The site on this glycolipid transfer protein domain-containing protein from Chlamydomonadales posed a problem of fit. Its helices presented a broad, largely hydrophobic surface with charged and polar groups at the margins, and a binder had to cover the nonpolar side chains without crowding them or stranding a charge away from water. The starting point was an 89-residue helical minibinder.

Target sequence: MVEKCQGDSTSCTKGLLWLKRAMEFMCALLRRIHDDPTTPLGTVVYETYSTTLMQFHGFFASSAFTLAFKFVPSREQFMSSVGGGPEVMAELLAFVNAFSEVLAEIHTFLEEQGLNDPTKV

Starting binder sequence: DEEVFDLEGDIAALDAFIRILRRRLKEDTGDDEESRTSRKLLRAIIAAVKEMKEIVEESPGGLSEEEYEFVAFEGALDILPSALKALLS

In silico complex, binder last:
């Protein structure tokens, strides 16, 4: 079924909007992994999903994501696989900070397109 | 033609943002680690946005919401360093 763009800029920015949503999830996830060293990663992934992407997913997508979260490794396994330590954690933080800055620009761009002029299209 | 309008608007937004990211990339000239990380990230994001644009252009009937989500999630995964990518794949 085809949706019409009826002056709603979010209907005319679907590609960028979905990219923003995916990136927001990943950025928030990585920041939580850095900031919260004790919560099991499966819980971290689920909670991050529930506060970012879940609102945009229907039953089938949310069910598929929730099922996939059962295969998220333990924090111990993850740290072992990436060679975890202070240096890796510092690289993670730098990446997350840069990512957050770009996401803020995407947010501003989308708000200016959607909030200021419905005829911008 | 409602399909043509949605498609053109979608491509135009992706193009406009690619231009913003390229401008930011050219303006980022520092030599410290933070600047190098930022430029590397910007290049990766530009690549992901370009890939989304190409897929939308190749789909004259449009993408379903599920297709948009899939392409976006795969593109975002490709932004991550390979070690972190394994977490979500």
């Amino acid at each position: 079924m085809v949706e019409k763009c009826q002056g709603d800029s979010t209907s005319c920015t679907k590609g960028l909007l979905w990219l923003k949503r995916a990136m927001e999830f990943m950025c928030a996830l990585l920041r939580r992994i850095h900031d919260d060293p004790t919560t099991p990663l499966g819980t971290v992934v689920y909670e991050t999903y529930s506060t970012t992407l879940m609102q945009f997913h229907g039953f089938f997508a949310s069910s598929a994501f929730t099922l996939a979260f059962k295969f998220v490794p333990s924090r111990e396994q993850f740290m072992s696989s990436v060679g975890g330590g202070p240096e890796v954690m510092a690289e993670l933080l730098a990446f997350v900070n840069a990512f957050s800055e770009v996401l803020a620009e995407i947010h501003t761009f989308l708000e200016e397109q959607g909030l200021n002029d419905p005829t911008k299209v | 033609d409602e399909e043509v309008f949605d498609l053109e608007g979608d491509i135009a937004a992706l193009d406009a943002f690619i231009r913003i990211l390229r401008r930011r990339l050219k303006e980022d000239t520092g030599d410290d680690e933070e600047s190098r990380t930022s430029r590397k990230l910007l290049r990766a994001i530009i690549a992901a946005v370009k890939e989304m644009k190409e897929i939308v252009e190749e789909s004259p009937g449009g993408l379903s919401e599920e297709e948009y989500e899939f392409v976006a999630f795969e593109g975002a995964l490709d932004i991550l360093p390979s070690a972190l990518k394994a977490l979500l794949s």

All structures and outcomes here were computed predictions, not measurements. Each round edited the working design, meaning the best binder so far, and edits were carried forward only when they improved on it.

## Round 1: F17D and E69F

Binder Phe17, in helix 1, lay against target Leu16, Glu105, Ile106 and Phe109, while Glu69, in helix 3, touched target Trp18, His57 and Phe65. Together the edits seemed to hurt predicted binding. Phe69 kept the same partners, but Asp17 left the patch around target Ile106, and the binder shifted, losing Asp10's hydrogen bonds to the target backbone. A carboxylate probably suited that patch poorly, though neither edit was tested alone.

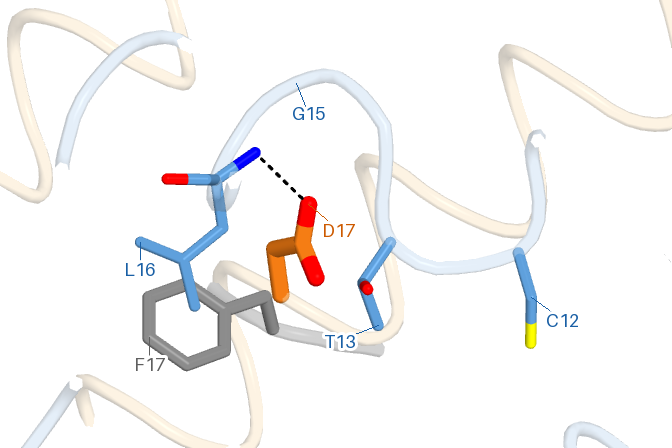
F17D near target Cys12, Thr13, Gly15 and Leu16, with the old side chain gray, the new one orange and target residues blue. Only one of the repeated predictions is pictured each time, with dashes for its possible hydrogen bonds; the text follows the consensus of the predictions, so the two can differ.

## Round 2: F17M

Phe17, with its ring against target Leu16, Glu105, Ile106 and Phe109, became methionine. The variant's computed binding was stronger, and it became the working design. Met17 kept the hydrophobic partners and let go of Glu105. A flexible nonpolar chain may have fitted better than a rigid ring.

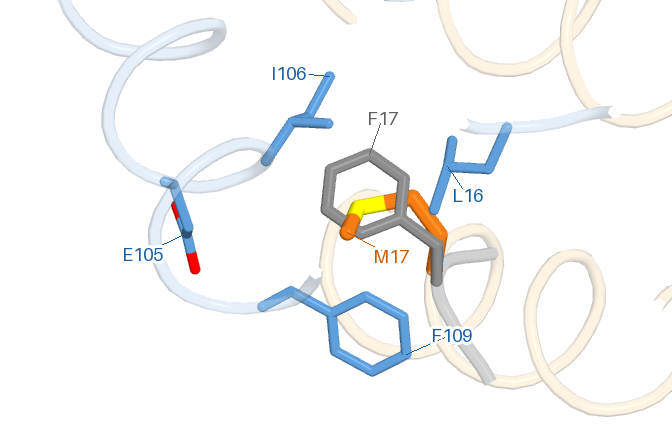
F17M with target Leu16, Glu105, Ile106 and Phe109.

## Round 3: L88R

Leu88, in binder helix 4, rested on target Phe25, Met26 and Leu29. Swapping in arginine left a much weaker binder in the model. Arg88 lay by target Gly83 instead, and the binder shifted, with its Phe73 and Ala76 losing target Met26. The charge was probably unwelcome in that hydrophobic cluster.

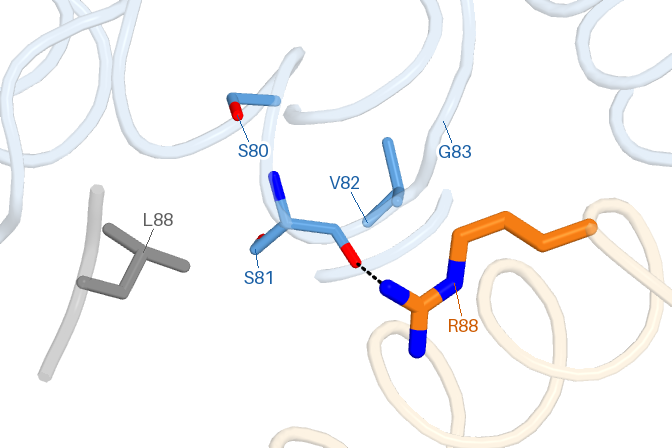
L88R with target Ser80, Ser81, Val82 and Gly83.

## Round 4: V49A and L87K

Val49, in helix 2, grazed target Leu19, and Leu87, in helix 4, sat against target Leu29, Pro73 and Phe78. The pair appeared to harm predicted binding. Ala49 still brushed Leu19, whereas Lys87 abandoned its hydrophobic partners for target Ser81. That loss was the likelier cause, but the edits were not separated.

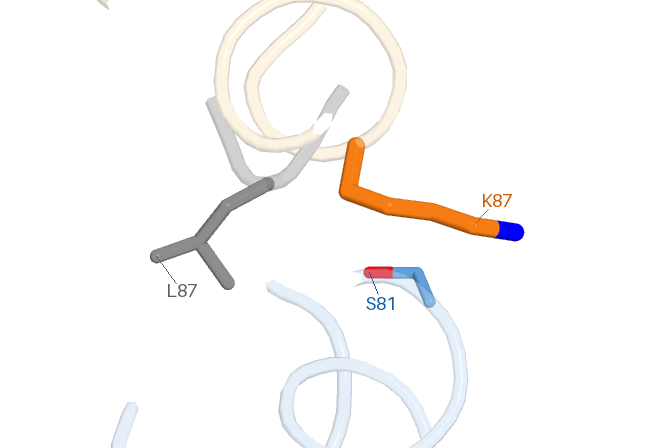
L87K beside target Ser81.

## Round 5: A76I

Ala76, in helix 3, nestled against target Ala22, Met23 and Met26. With isoleucine there, modelled binding was weaker than the working design's. Ile76 reached the same residues, but binder Ile79 lost target Met23 and Pro81 lost target Phe95. The bulkier side chain probably wedged its neighbours away.

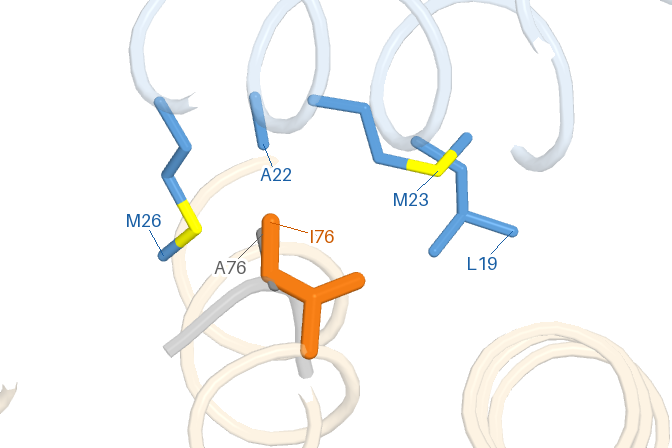
A76I with target Leu19, Ala22, Met23 and Met26.

## Round 6: A76K

The same alanine, facing target Ala22, Met23 and Met26, became lysine. This left a far weaker predicted binder, with no reliable placement on the target. As with isoleucine, space was probably short, and lysine also brought a charge into nonpolar surroundings.

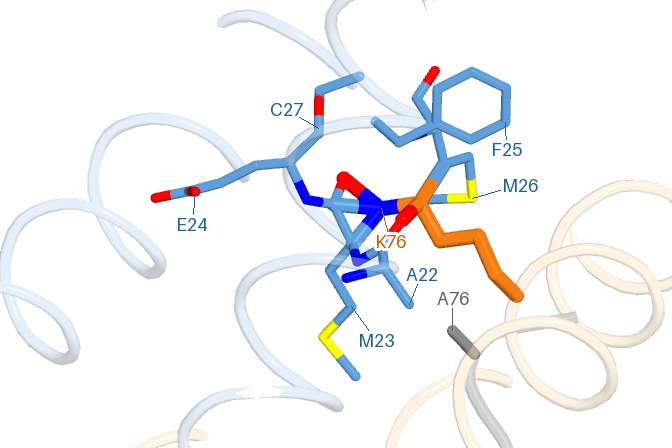
A76K with target Ala22, Met23, Phe25 and Met26.

## Round 7: A13I and A72Y

Ala13, in helix 1, touched target Thr13, and Ala72, in helix 3, met target Trp18 and Leu19. The edits seemed to damage predicted binding severely. No dependable arrangement of the complex emerged. Both added bulk, so crowding was plausible at either position.

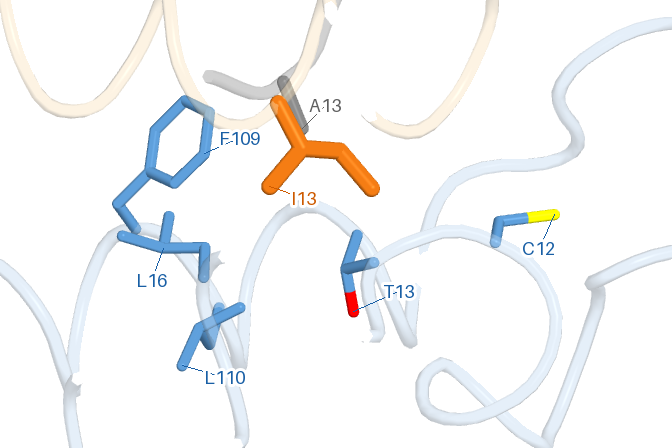
A13I with target Cys12, Thr13, Leu16 and Phe109.

## Round 8: Y68E

Tyr68, in helix 3, covered target Lys14, Gly15 and Trp18. The glutamate variant's computed binding was far weaker than the working design's, and its position on the target was uncertain. A possible charge pair with Lys14 apparently could not replace a broad ring lying over glycine and tryptophan.

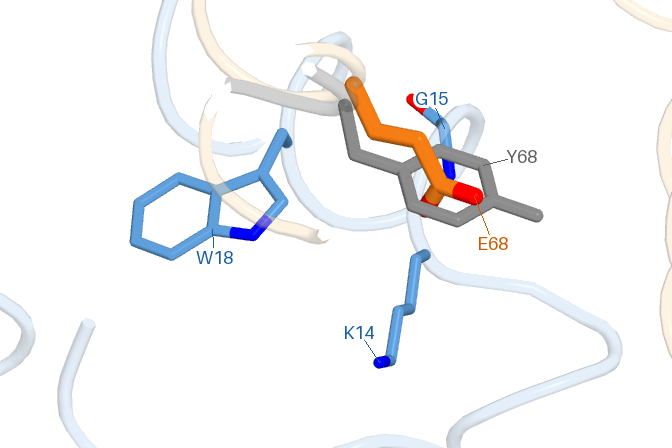
Y68E with target Lys14, Gly15 and Trp18.

## Round 9: E69I

Binder Glu69 now touched target Trp18 and His57. Swapping in isoleucine gave a stronger predicted binder, and the edit was kept. Ile69 added target Ala61 and Phe65, and binder Phe70 also reached Phe65. This largely aromatic patch probably preferred hydrocarbon to a carboxylate. Phenylalanine here in round 1 had come with F17D, which could have masked any benefit.

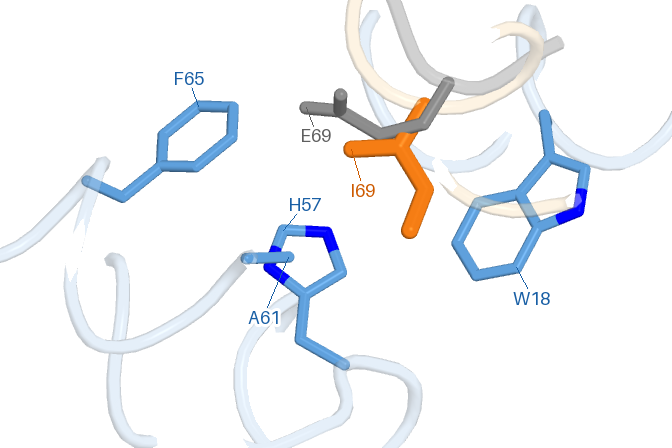
E69I with target Trp18, His57, Ala61 and Phe65.

## Round 10: P60L

Pro60, in the loop between binder helices 2 and 3, had no lasting contact with the target. Leucine there seemed to hurt predicted binding badly. Leu60 made no stable contact either, yet the binder shifted, and its Met17 and Ile20 lost target Phe109. Local contacts did not explain this; proline may have held the turn that aligned the helices.

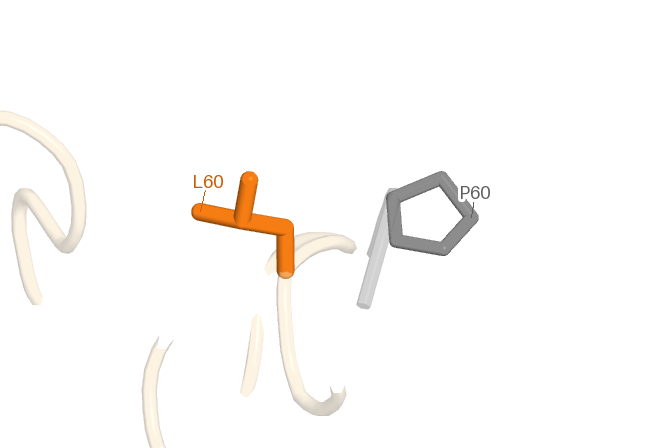
P60L, with no target residue near enough to be drawn.

## Round 11: D6F and P81V

Asp6, in the binder's N-terminal loop, had no consistent partner, while Pro81, just before helix 4, leaned on target Phe95. Modelled binding fell far below the working design's. Phe6 found target Cys5 and Ser11, but Val81 lost Phe95, and the binder moved, with its Ala83 and Leu84 giving up contacts. Removing proline may have misplaced helix 4, though either edit could have been responsible.

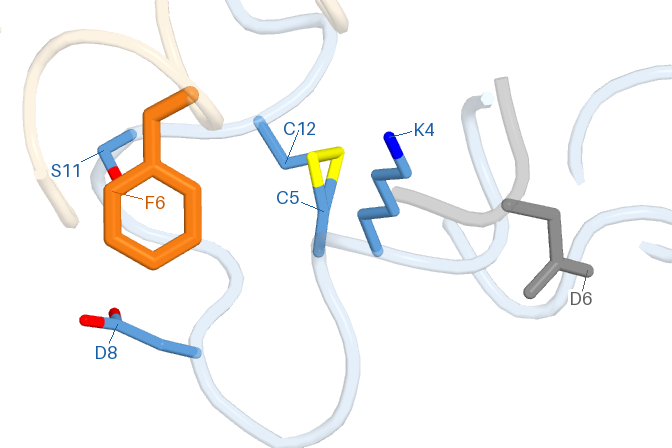
D6F with target Lys4, Cys5, Asp8, Ser11 and Cys12.

## Round 12: A13G

Binder Ala13 now only skimmed target Leu16 and Phe109. Swapping in glycine left a roughly equal binder in the model, and the edit was not kept. Gly13 lightly touched those residues and target Thr13, suggesting that the methyl group had contributed little.

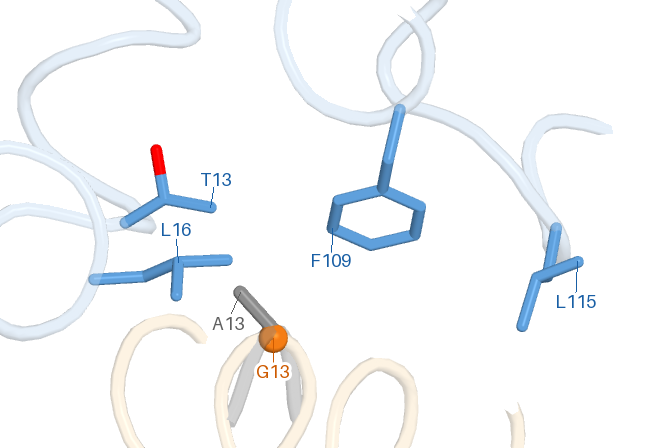
A13G with target Thr13, Leu16, Phe109 and Leu115.

## Round 13: F5Y and I45V

Phe5, in the N-terminal loop, touched target Cys5, and Ile45, in helix 2, met target Met23, Phe99 and Val102. The pair seemed to help predicted binding, and both were carried forward. Tyr5 grazed target Ser11, with which binder Asp6 gained a backbone hydrogen bond, while Val45 kept Met23 and Val102. A better seated loop or relieved crowding could have explained the gain, so neither edit earned sole credit.

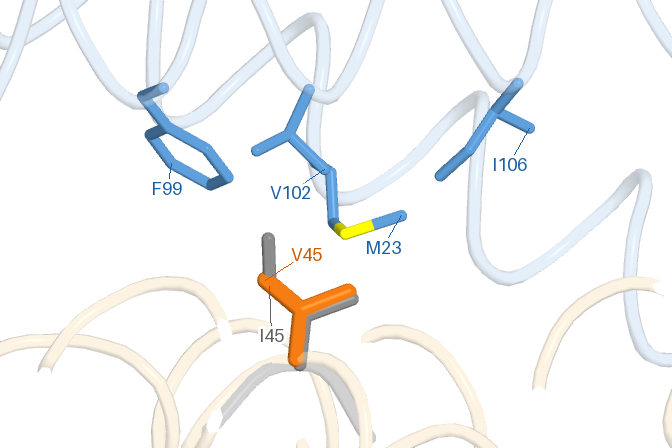
I45V with target Met23, Phe99, Val102 and Ile106.

## Round 14: I79F

Ile79, at the end of helix 3, lay against target Met23 and Phe99. The phenylalanine variant's computed binding was far weaker than the working design's. Phe79 held no lasting contact, and binder Ala76 lost Met23 too. The ring probably could not enter the space that isoleucine had filled.

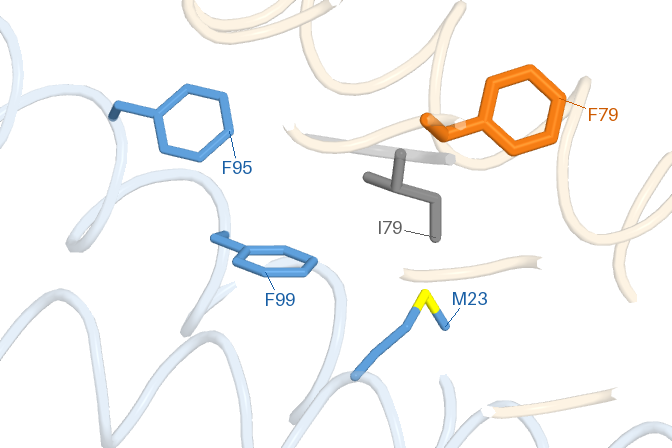
I79F with target Met23, Phe95 and Phe99.

## Round 15: L42Y

Leu42, in helix 2, touched target Val102. Swapping in tyrosine left predicted binding about equal, so leucine stayed. Tyr42 also met Val102, and its extra bulk presumably had room without finding anything more to grip.

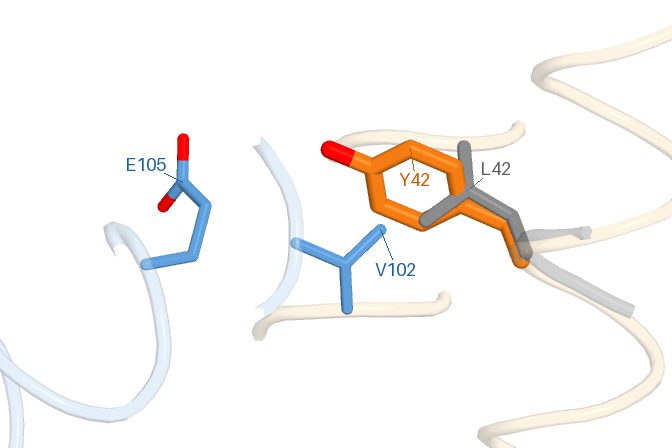
L42Y with target Val102 and Glu105.

## Round 16: A16F and E66R

Ala16, in helix 1, rested on target Phe109, and Glu66, in helix 3, on target Phe60. The combination appeared to harm predicted binding greatly. Both new residues kept those partners, and Phe16 added target Leu16, but the binder shifted and its Met17 and Ile20 lost Phe109. The new ring may have displaced them, though a role for Arg66 could not be excluded.

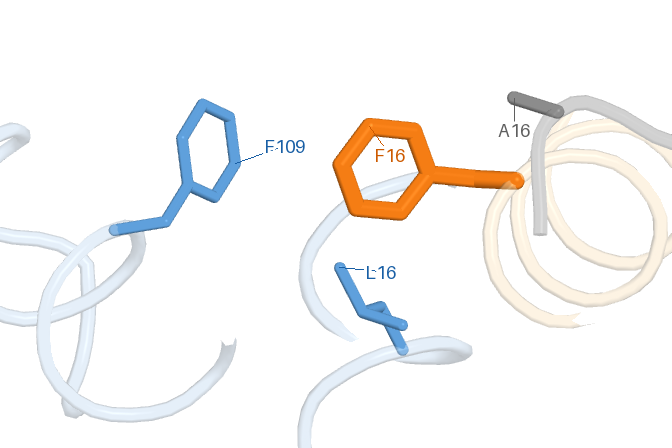
A16F with target Leu16 and Phe109.

## Round 17: L41R and A72Y

Leu41, in helix 2, sat among target Phe95, Ala98 and Phe99, and binder Ala72 touched target Trp18. Modelled binding was much weaker than the working design's. Arg41 traded its hydrophobic seat for target Ala94 and a salt bridge with target Glu91, while Tyr72 spread over target Trp18, Leu19 and Ala22. The binder moved, losing backbone hydrogen bonds at its Asp6 and Asp10. Crowding by Tyr72 would also fit round 7, but that edit was never isolated.

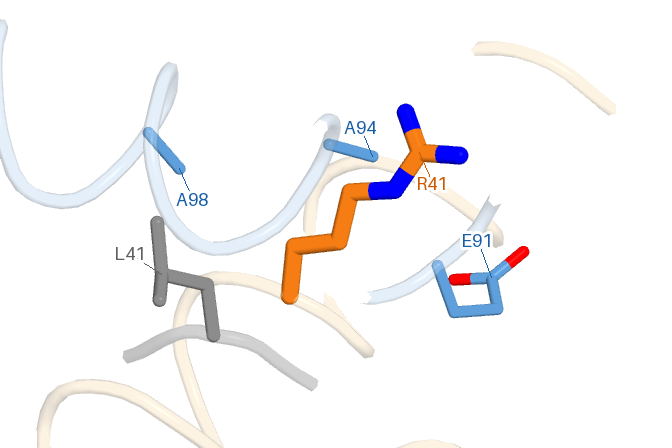
L41R with target Glu91, Ala94 and Ala98.

## Round 18: A86L

Ala86, in helix 4, made only glancing contact with target Pro73. Swapping in leucine gave a comparable predicted binder, and alanine was retained. Leu86 merely brushed Pro73 and target Ser81, probably lying too near the edge to bury much surface.

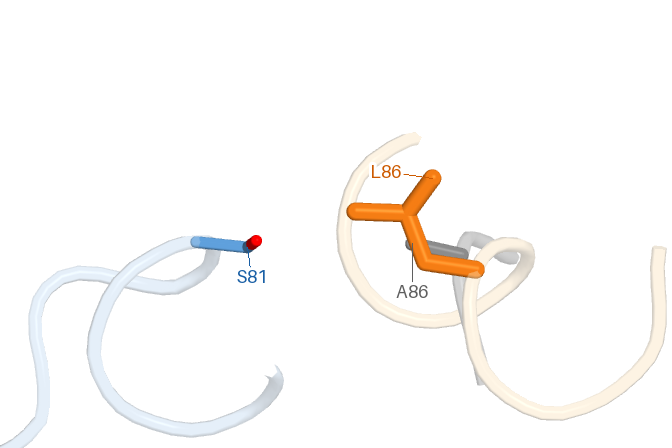
A86L beside target Ser81.

## Round 19: E3K

Glu3, in the N-terminal loop, formed a hydrogen bond with target Ser9. The charge reversal seemed not to matter for predicted binding and was not adopted. Lys3 had no regular partner, so that peripheral bond had probably been worth little.

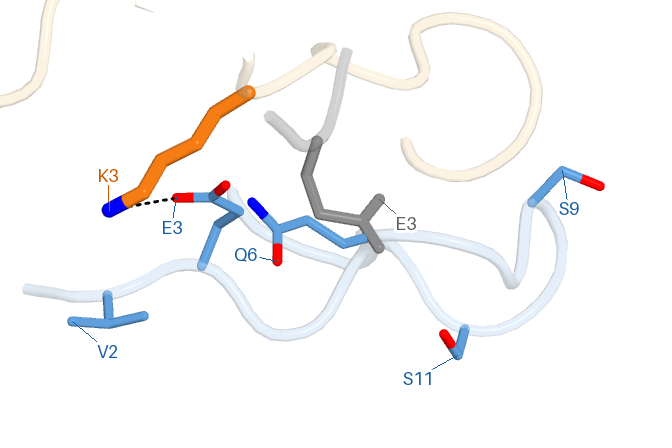
E3K with target Val2, Glu3, Gln6, Ser9 and Ser11.

## What the predictions favored

The best design came from round 13 and carried F5Y, F17M, I45V and E69I. Its interface was modelled with confidence, and its predicted binding was far stronger than the starting binder's.

Final binder sequence: DEEVYDLEGDIAALDAMIRILRRRLKEDTGDDEESRTSRKLLRAVIAAVKEMKEIVEESPGGLSEEEYIFVAFEGALDILPSALKALLS

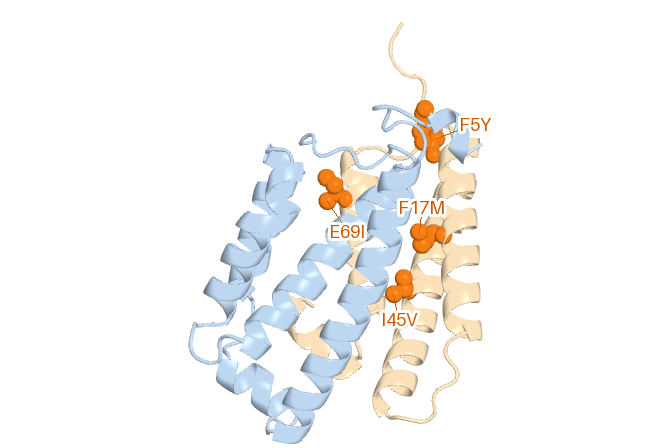
The final complex, with the target pale blue, the binder pale orange and side chains that differ from the start as orange spheres.

The predictions favored nonpolar side chains matched to the available space. On the binder, that meant methionine at 17 against target Leu16, Ile106 and Phe109, isoleucine at 69 against target Trp18 and Phe65, and tyrosine at 68 over target Gly15 and Trp18. Around target Met23 and Met26, the preferred binder residues were a small Ala76, a branched Ile79 and Leu88. Paired edits gave weaker support for Tyr5 and Val45, for leucines at 41 and 87, and for alanines at 16 and 72.

Binder Asp10's hydrogen bonds to the target backbone and Arg24's salt bridges with target Glu101 and Glu105 persisted at the margins, though neither residue was edited. Binder positions 3, 42 and 86 tolerated the changes tried, and 13 accepted glycine. The predictions argued against putting charge into hydrophobic patches, enlarging closely fitted side chains, and replacing the binder's loop proline at 60 or, less certainly, at 81.